# Designing an antibody Fv against a DUF433 protein

The target is a DUF433 domain-containing protein from a Poribacteria bacterium.

Target sequence: MKKSMNKVNKMPKRTYKRVNLGKYIVADPYICHGKPTFKGTRKMVHCLIEAFESGFSIDELVDEAELPRAAIVEAIELAAKAVKKYYSVPYPKPKPIEEVIKEEAASSGGVTAGDKG

Starting Fv, numbered sequentially along each chain: VH: EVQLQESGPSLVKPSQTLSLTCSVTGDSVTSEFWSWIRKFPGNKLEYMGYITSSGSTYYHPSLKSRISITRDTSKNQYYLQLNSVTTEDTATYYCASSRGEVWGAGTTVTVSS VL: DIVLTQSPATLSVTPGDSVSLSCRASQSVSDFLHWYQQKSHESPRLLIKYVSTRLSGIPSRFSGSGSGTDFTLSINSVETEDFGMYFCQQRRRKNSTFGGGTKLEIK

Predicted structure:
Amino acid sequence: MKKSMNKVNKMPKRTYKRVNLGKYIVADPYICHGKPTFKGTRKMVHCLIEAFESGFSIDELVDEAELPRAAIVEAIELAAKAVKKYYSVPYPKPKPIEEVIKEEAASSGGVTAGDKG
Amino acid sequence: EVQLQESGPSLVKPSQTLSLTCSVTGDSVTSEFWSWIRKFPGNKLEYMGYITSSGSTYYHPSLKSRISITRDTSKNQYYLQLNSVTTEDTATYYCASSRGEVWGAGTTVTVSS
Amino acid sequence: DIVLTQSPATLSVTPGDSVSLSCRASQSVSDFLHWYQQKSHESPRLLIKYVSTRLSGIPSRFSGSGSGTDFTLSINSVETEDFGMYFCQQRRRKNSTFGGGTKLEIK
């Protein structure tokens, strides 16, 4: 059966895009409200990560979620990257070692340079 | 086709050990995770624990001091042992795959003097 | 332990009625919520896994919905073969638990 066509079938343009997050993981705006899921499933990655807090091993999660071990490893890697990206705070960058040495010489240089003796 | 069948005594005296066998056909006892579940009078189900494909076990905390789940790969069976039973252990006992997709027929065990 | 509270305890219906069975968890179980049917003198039968995924061979009149703590099993147009007990199960924790069940019986 062909779709019926009329002049107003086109909705306002939507720019929701599926984002590939790895070999096994995708964020699809039309699946689970865009939350990351394992490809071909509605299993959300964060739900699987939360299962570790209850003491599941990777092998137990392979059985429980019916997912390849590699998919679970990919989820852990993605979670680690997200923690680093979203919860790091601004920090003062370490000074180059040459700047540190220069500042040490200048601060104590009165002792070295002033010993004219 | 995977099939599970429980066997064991239907009557056990208090303070004794309840021992049940699950015979697995159509699959290896080492290729899946296998569980024991019981149903009390009044239709309450309790998940007792499981044995993994590698032989590791998990037990419900309330049973941990009394329960043992083991297997024999040469007989393709796994077992439930529940020590120091009381009348509160009267139930229908089921073996099942850990995801609940395959169940045995169940065996009713009464704990009575 | 995560407590699963099923309501109502009993549903009395006529074949052809549509019903909804509730399962409420005491804390989030994410999508690790499963539904079983147990008819008289039978072992439990898994109907729906992961909230909404029907197992092979389960009629399309059965559907599941919900998330987190509130879950529903719906049966559209109950058939005589559907009468029996229905249990929800969470596997979010290793110490899995079942709800107390809902009895679906003929009015």
């Amino acid at each position: 059966m062909k779709k019926s066509m009329n002049k107003v079938n086109k909705m306002p343009k939507r720019t929701y895009k599926r984002v590939n997050l790895g070999k096994y993981i995708v964020a699809d705006p039309y699946i689970c409200h865009g939350k990351p899921t394992f490809k071909g499933t509605r299993k959300m990655v964060h739900c699987l990560i939360e299962a570790f807090e209850s003491g599941f091993s990777i092998d137990e999660l392979v059985d429980e979620a019916e997912l390849p071990r590699a998919a679970i490893v990919e989820a852990i890697e993605l979670a680690a990257k997200a923690v680093k990206k979203y919860y790091s705070v601004p920090y003062p960058k370490p000074k180059p070692i040459e700047e540190v040495i220069k500042e040490e010489a200048a601060s104590s240089g009165g002792v070295t340079a002033g010993d004219k003796g | 086709e995977v099939q599970l069948q429980e066997s064991g005594p239907s009557l056990v005296k208090p303070s004794q050990t309840l021992s049940l066998t699950c015979s697995v056909t159509g699959d290896s006892v080492t290729s899946e995770f296998w569980s024991w579940i019981r149903k009390f009078p009044g239709n309450k189900l309790e998940y007792m624990g499981y044995i993994t494909s590698s032989g590791s076990t998990y037990y419900h905390p309330s049973l941990k001091s009394r329960i043992s789940i083991t297997r024999d790969t040469s007989k393709n069976q796994y077992y439930l042992q529940l020590n120091s039973v009381t009348t509160e252990d009267t139930a229908t006992y089921y073996c099942a795959s850990s995801r609940g997709e395959v169940w045995g027929a169940g065996t009713t065990v009464t704990v009575s003097s | 332990d995560i407590v699963l509270t099923q309501s109502p305890a009993t549903l009395s219906v006529t074949p052809g009625d549509s019903v909804s069975l509730s399962c409420r968890a005491s804390q989030s179980v994410s999508d690790f919520l499963h539904w079983y049917q147990q008819k008289s003198h039978e072992s439990p039968r898994l109907l729906i896994k992961y909230v909404s995924t029907r197992l092979s061979g389960i009629p399309s009149r059965f559907s599941g919905s919900g998330s987190g703590t509130d879950f529903t099993l719906s049966i559209n147009s109950v058939e005589t073969e559907d009468f029996g007990m229905y249990f929800c199960q969470q596997r979010r924790r290793k110490n899995s638990t079942f709800g107390g069940g809902t009895k679906l019986e003929i009015k």

The structures here are computed, and every effect on binding is a judgment drawn from a predicted interface rather than a measurement.

## The light-chain loops

Q: What happens when light-chain arginine 91 is changed to threonine?

A: Predicted affinity falls sharply. In the parent, the best design so far, this CDR-L3 arginine lies against target Glu64 and forms a salt bridge with it. Threonine is short and neutral, so it probably cannot replace either interaction, and the variant has no reliable docked position.

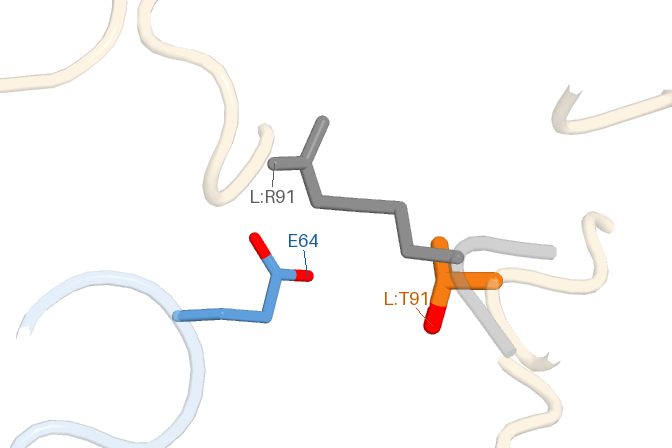
Light-chain arginine 91 to threonine beside target Glu64, with the old side chain gray, the new one orange and the target's residues blue. Throughout, dashed lines are the polar contacts of just the one model drawn; only those that persist from model to model count as bonds in the text.

Q: How does light-chain serine 30 to arginine fare?

A: It ranks lower. This CDR-L1 serine touches target Cys47 and hydrogen bonds to Glu50. A nearby glutamate might seem to invite arginine, but the variant's placement is uncertain. The long, flexible side chain may be hard to accommodate against this helix.

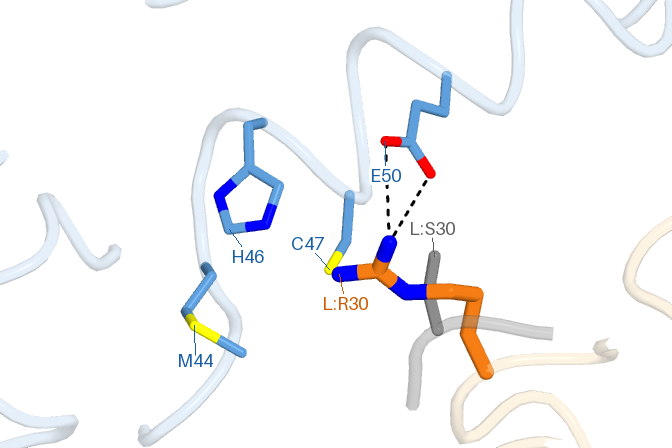
Light-chain serine 30 to arginine, with target Met44, His46, Cys47 and Glu50.

Q: What if light-chain serine 30 to arginine is combined with light-chain arginine 92 to glutamine?

A: The modelled interaction gets much weaker, with no dependable binding arrangement. The parent's Arg92 rests on target Glu50, hydrogen bonds to its backbone and to Ser54, and forms a salt bridge with Glu53. The drop exceeds that of Arg30 alone, suggesting that neutral glutamine adds a cost in this setting.

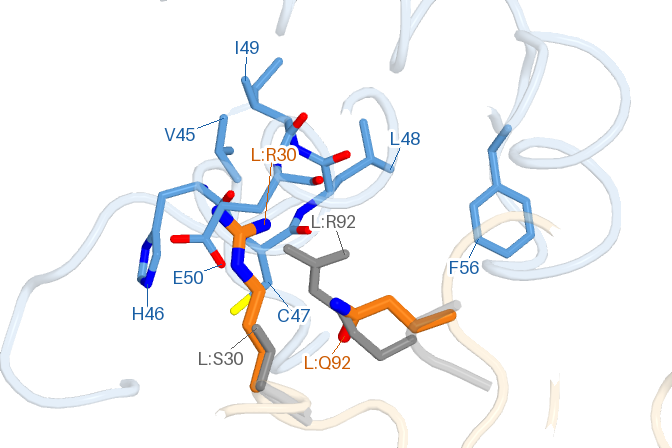
Light-chain arginine 92 to glutamine and serine 30 to arginine, overlaid on the parent's pose near target residues Val45 through Glu50 and Phe56.

## Hydrogen bonds to the target's acidic side chains

Q: What does heavy-chain tyrosine 50 to glycine do?

A: It is predicted to weaken binding greatly. The CDR-H2 tyrosine leans on target Glu60 and hydrogen bonds to it. Glycine has neither the ring nor the hydroxyl, which may explain why the antibody no longer docks convincingly.

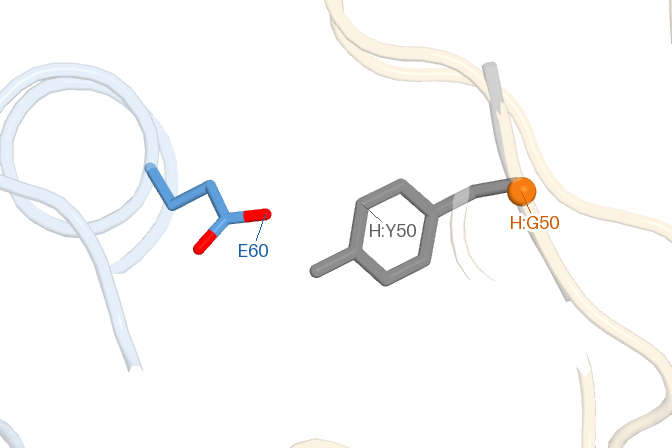
Heavy-chain tyrosine 50 to glycine, beside target Glu60.

Q: And light-chain serine 30 to histidine?

A: Predicted affinity rises, and this variant becomes the parent. Histidine keeps the serine's contact with target Cys47 and its hydrogen bond to Glu50, so the contacts alone do not explain the gain. A compact polar ring may fill the space better than serine while fitting more easily than arginine.

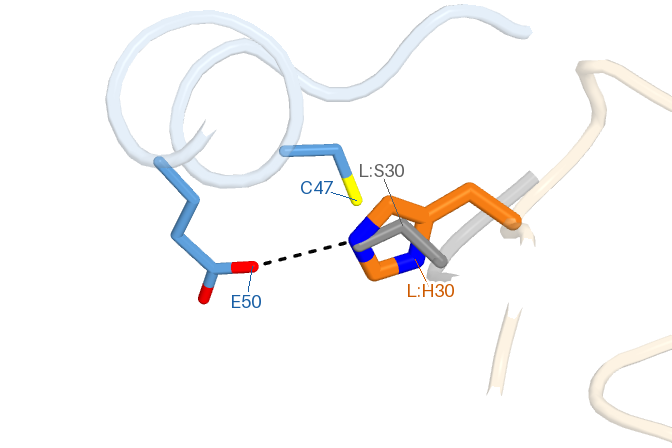
Light-chain serine 30 to histidine, with target Cys47 and Glu50.

Q: What comes of heavy-chain serine 98 to proline?

A: The modelled interaction gets weaker. The CDR-H3 serine hydrogen bonds to target Asp63, whereas proline has no donor and only grazes it. The light chain also loses the Asp31 salt bridge to target Lys43 and the Tyr50 contact with target Glu66, hinting at a wider shift.

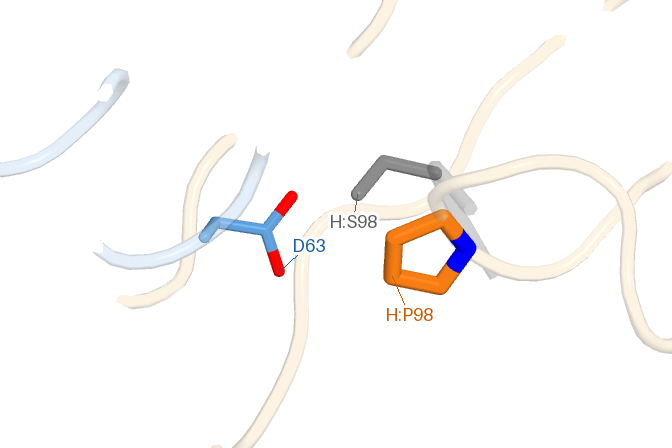
Heavy-chain serine 98 to proline, beside target Asp63.

## CDR-L3 and CDR-L1

Q: How do light-chain arginine 93 to glycine and asparagine 95 to proline perform together?

A: The variant ranks higher, and both substitutions are carried forward. Arg93 hydrogen bonds to target Ser54, while glycine just skims Ser54 and Phe56. Position 95 makes no lasting target contact either way. Nearby, light-chain Arg92 gains contact with target Ala51 and loses a salt bridge to Glu50. Flexible glycine and rigid proline may together favor a better loop shape, though neither can be credited separately.

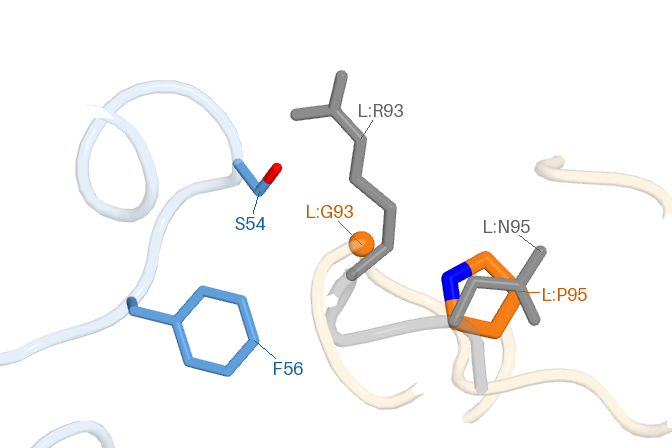
Light-chain arginine 93 to glycine and asparagine 95 to proline, with target Ser54 and Phe56.

Q: What is the effect of light-chain lysine 94 to isoleucine?

A: It is predicted to diminish binding severely. Lysine lies along target Phe56, hydrogen bonds to the Gly55 backbone and forms a salt bridge with Glu60. Isoleucine offers only hydrocarbon, and the complex becomes poorly defined. The site appears to need a positive tip as well as a nonpolar stem.

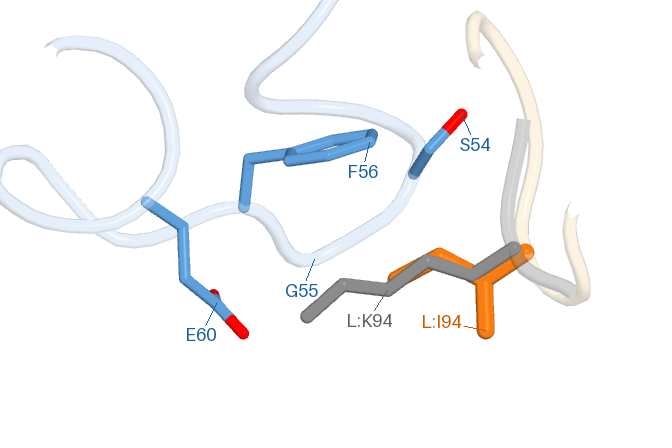
Light-chain lysine 94 to isoleucine, overlaid on the parent's pose with target Ser54, Gly55, Phe56 and Glu60.

Q: Where does light-chain aspartate 31 to serine rank?

A: Lower than the parent. The aspartate forms a salt bridge with target Lys43, but serine hardly reaches Lys43 or Arg42. Light-chain Arg91 gains a hydrogen bond to the target's Glu64 backbone, and light-chain Arg92 trades its links to the target's Glu50 backbone and Glu53 for a Glu50 salt bridge. These shifts seemingly fail to offset losing an acid beside a basic patch.

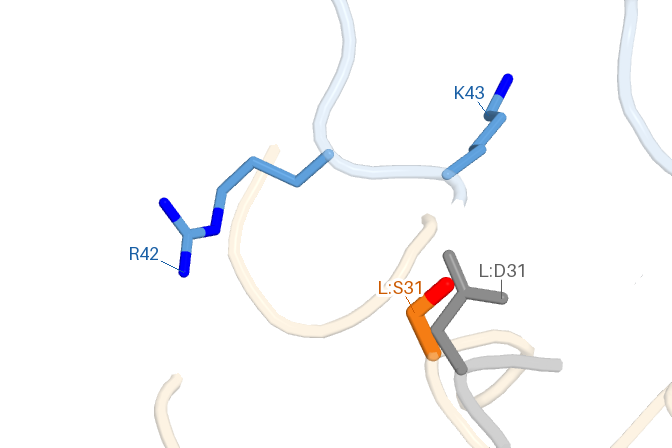
Light-chain aspartate 31 to serine, with target Arg42 and Lys43.

## Around target residues Asp63 to Glu66

Q: What about heavy-chain arginine 99 to tyrosine with light-chain arginine 92 to glutamate?

A: Predicted affinity drops steeply, and no clear docking emerges. In the parent, heavy-chain Arg99 forms salt bridges with target Asp63 and Glu66 and hydrogen bonds to the Asp63 backbone. Tyrosine removes that charge, while light-chain Glu92 brings an acid toward target Glu50 and Glu53. Either could be responsible.

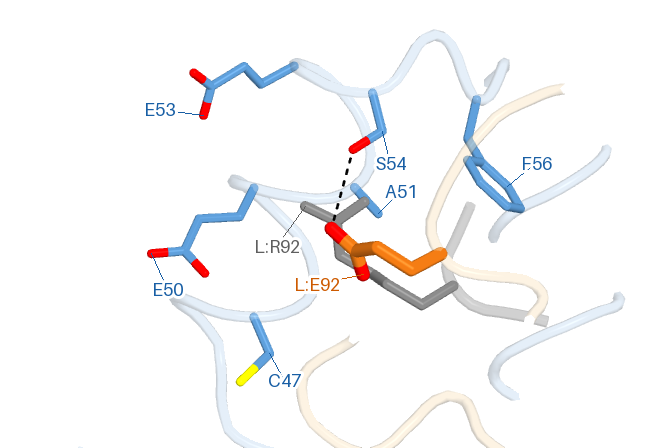
Light-chain arginine 92 to glutamate, with target Cys47, Glu50, Ala51, Glu53, Ser54 and Phe56.

Q: What follows from heavy-chain tyrosine 50 to arginine plus light-chain tyrosine 50 to aspartate?

A: The variant ranks far lower, although both new residues form salt bridges: the arginine with target Glu60 and the aspartate with target Lys43. The heavy-chain tyrosine's packing and hydrogen bond at Glu60 are gone. So are the light-chain tyrosine's packing against target Lys43, Ala65 and Glu66 and its hydrogen bonds to Glu66 and the Glu64 backbone.

The aspartate also sits near the like charge of target Glu64, and the heavy-chain Ser98 hydrogen bond and light-chain Asp31 salt bridge disappear. New charge pairs seem a poor exchange for well-seated rings.

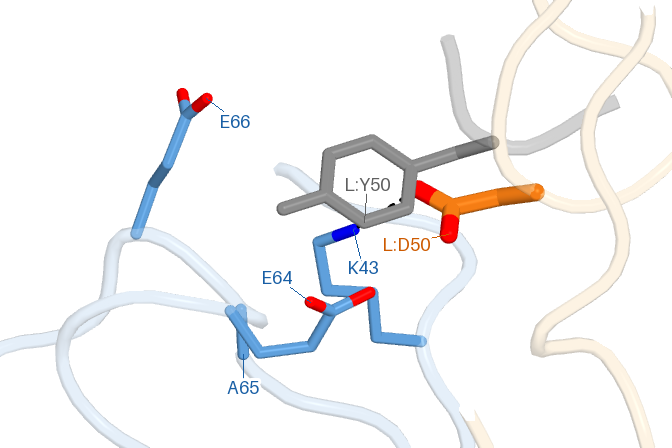
Light-chain tyrosine 50 to aspartate, with target Lys43, Glu64, Ala65 and Glu66.

Q: How does the pair of light-chain phenylalanine 32 to leucine and tyrosine 50 to isoleucine do?

A: It is predicted to weaken binding substantially, and its position on the target is uncertain. The parent's Phe32 rests against target Glu64 and Ala65, near the stretch covered by light-chain Tyr50. The replacements are hydrophobic but lack flat rings, and isoleucine cannot make the tyrosine's hydrogen bonds. Hydrophobicity alone is probably insufficient.

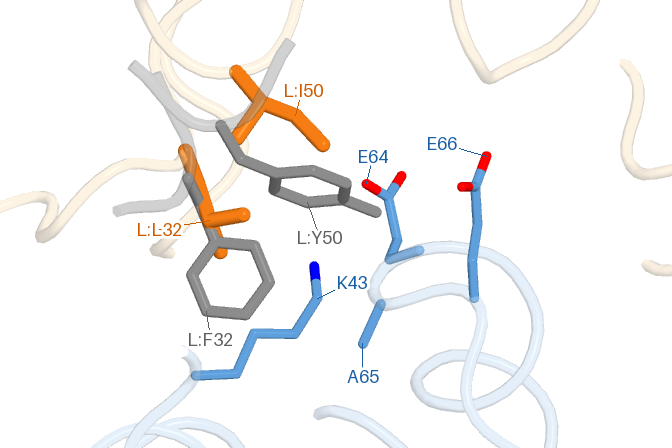
Light-chain tyrosine 50 to isoleucine and phenylalanine 32 to leucine, with target Lys43, Glu64, Ala65 and Glu66.

## Light-chain position 92 and the wider interface

Q: What happens with light-chain arginine 92 to isoleucine and lysine 94 to arginine?

A: The pair is predicted to boost binding and joins the parent. Ile92 gives up the arginine's polar interactions and touches only target Ala51. Arg94 preserves the lysine's links to target Gly55, Phe56 and Glu60 and adds contact with Ser54.

Elsewhere, light-chain Phe32 gains contact with target Lys43 and Leu48, light-chain Asp31 switches its salt bridge from target Lys43 to Arg42, and heavy-chain Arg99 loses some packing against target Asp63. The light chain may sit more snugly, but the gain cannot be assigned to one substitution.

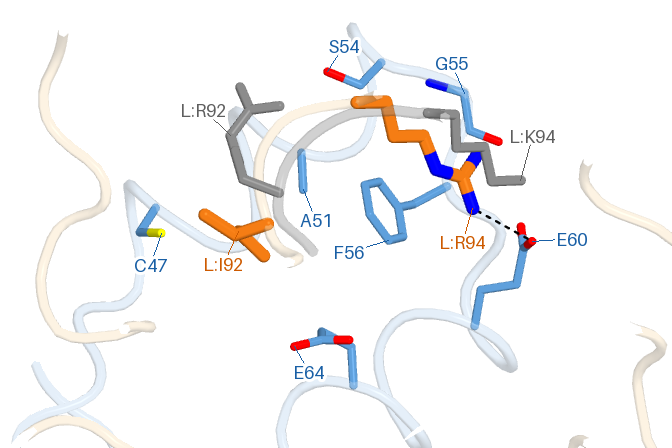
Light-chain arginine 92 to isoleucine and lysine 94 to arginine, with target Cys47, Ala51, Ser54, Gly55, Phe56, Glu60 and Glu64.

Q: What about light-chain tyrosine 50 to histidine alongside isoleucine 92 to tryptophan?

A: The modelled interaction gets far weaker. Tryptophan extends the contact from target Ala51 to Cys47 and Glu50. Histidine keeps most of the tyrosine's interactions but loses the contact with target Ala65 and the hydrogen bond to Glu66. Light-chain Asp31 returns to target Lys43, and light-chain Phe32 loses touch with that lysine. The shorter ring, the bulky tryptophan or both may disturb the fit.

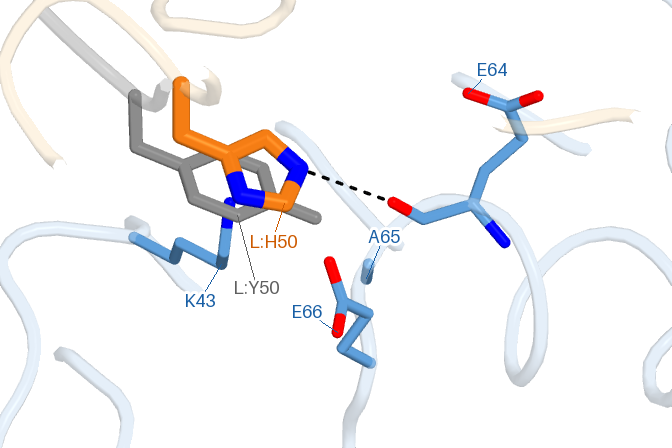
Light-chain tyrosine 50 to histidine, with target Lys43, Glu64, Ala65 and Glu66.

Q: How do heavy-chain arginine 99 to leucine and light-chain isoleucine 92 to valine compare with the parent?

A: They rank much lower, with no trustworthy model of the complex. Valine trims the side chain that meets target Ala51, while leucine cannot keep the salt bridges to target Asp63 and Glu66. The lost charge is the likelier cause on chemical grounds, though it is not tested alone.

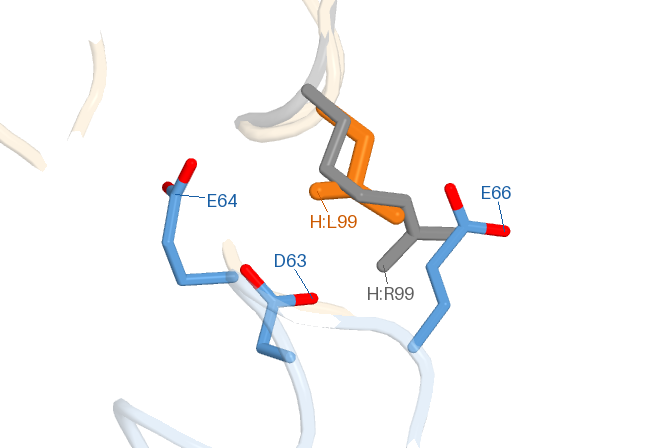
Heavy-chain arginine 99 to leucine, overlaid on the parent's pose with target Asp63, Glu64 and Glu66.

## The CDR-L2 region and light-chain position 32

Q: What does light-chain lysine 49 to tyrosine do?

A: Predicted affinity falls. This framework lysine forms a salt bridge with target Glu66, which the tyrosine merely brushes. Neighboring light-chain Tyr50 also stops resting against Glu66. A positive charge appears useful here, even outside the CDRs.

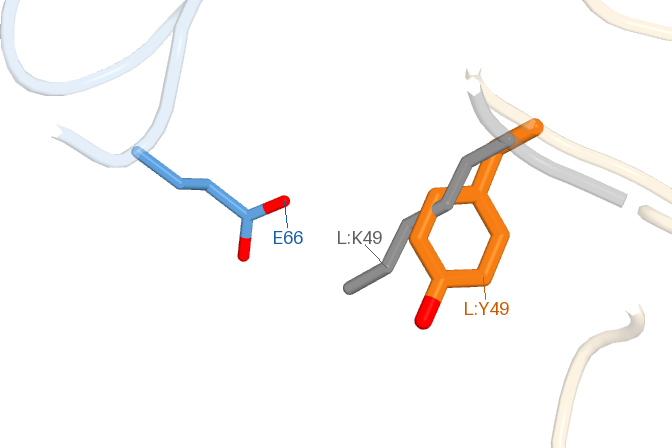
Light-chain lysine 49 to tyrosine, beside target Glu66.

Q: What results from light-chain phenylalanine 32 to tyrosine with arginine 94 to serine?

A: Binding is predicted to weaken sharply, and the docking is unresolved. The parent's Phe32 nestles among target Lys43, Cys47, Leu48 and Ala65, where a hydroxyl may be unwelcome. Serine lacks the reach and charge that link Arg94 to target Gly55 and Glu60. Either change could account for the loss.

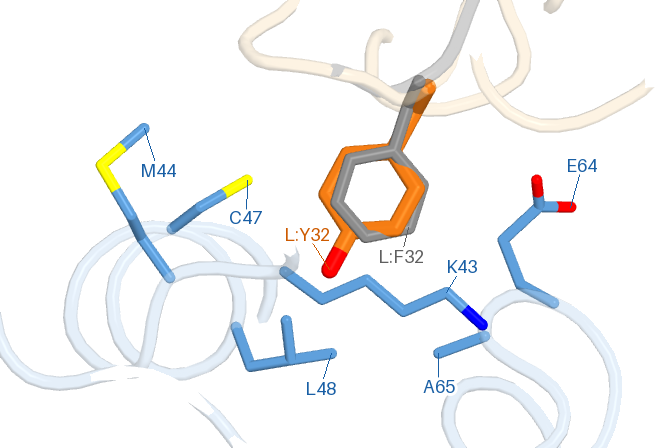
Light-chain phenylalanine 32 to tyrosine, overlaid on the parent's pose with target Lys43, Met44, Cys47, Leu48, Glu64 and Ala65.

Q: And light-chain phenylalanine 32 to glutamate with tyrosine 50 to tryptophan?

A: This variant ranks far lower. Glutamate loses the phenylalanine's packing and puts a negative charge near target Glu64. Tryptophan touches only target Lys43, without the tyrosine's hydrogen bonds, and light-chain Asp31 loses its salt bridge to target Arg42. Repulsion and poorer fit may both contribute.

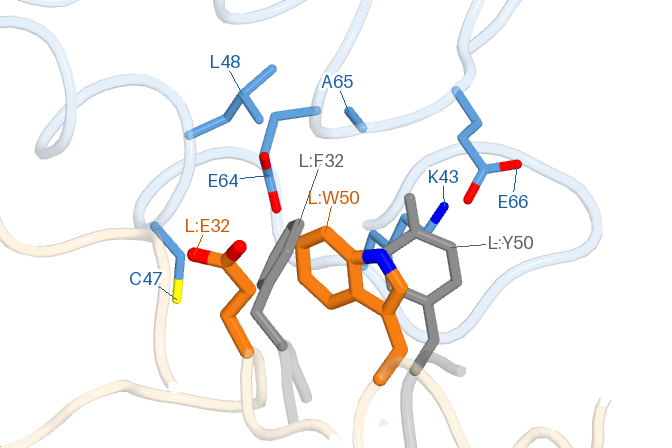
Light-chain tyrosine 50 to tryptophan and phenylalanine 32 to glutamate, with target Lys43, Cys47, Leu48, Glu64, Ala65 and Glu66.

## What this target wants from a binder

The best design carries light-chain His30, Ile92, Gly93, Arg94 and Pro95, with the heavy chain unchanged. It ranks far higher than the starting antibody, and its interface is predicted with confidence.

Final sequence: VH: EVQLQESGPSLVKPSQTLSLTCSVTGDSVTSEFWSWIRKFPGNKLEYMGYITSSGSTYYHPSLKSRISITRDTSKNQYYLQLNSVTTEDTATYYCASSRGEVWGAGTTVTVSS VL: DIVLTQSPATLSVTPGDSVSLSCRASQSVHDFLHWYQQKSHESPRLLIKYVSTRLSGIPSRFSGSGSGTDFTLSINSVETEDFGMYFCQQRIGRPSTFGGGTKLEIK

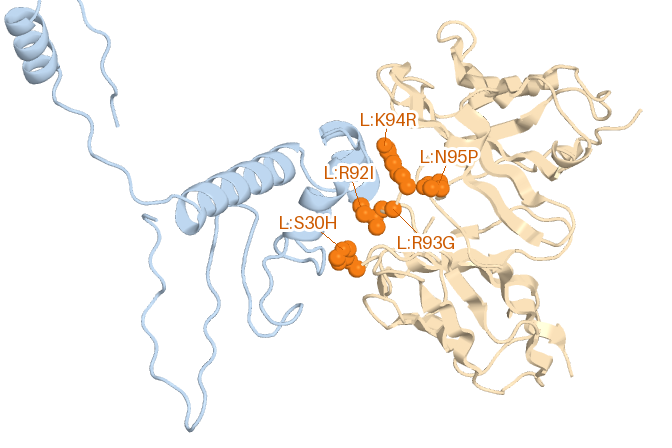
The final complex, with the target pale blue, the binder pale orange and the side chains that differ from the start as orange spheres.

The predictions favor long, positive side chains facing the target's acids: light-chain Arg91 at Glu64, arginine or lysine at light-chain 94 for Glu60, and light-chain Lys49 at Glu66. Heavy-chain Arg99 likely serves the same role at Asp63 and Glu66. The target's basic Arg42 and Lys43 are better matched by light-chain Asp31 than by serine.

The models also favor rings and well-placed hydrogen bond donors. Heavy-chain Tyr50 and Ser98 meet target Glu60 and Asp63, and light-chain His30 ends up against target Met44 and Cys47. Light-chain Phe32 and Tyr50 cover the surface around target Lys43 and Ala65, although the evidence for them comes only from paired substitutions. In CDR-L3, Gly93 with Pro95 and Ile92 with Arg94 are each favored as pairs.

The predictions argue against removing the salt bridges at light-chain 31, 49, 91 and 94, placing acids near target Glu64, or trading the aromatic contacts for new charge pairs. Even on this acidic surface, they favor positive charge only in particular places: arginine ranks below both serine and histidine at light-chain 30, and the best design does without the original arginines at light-chain 92 and 93.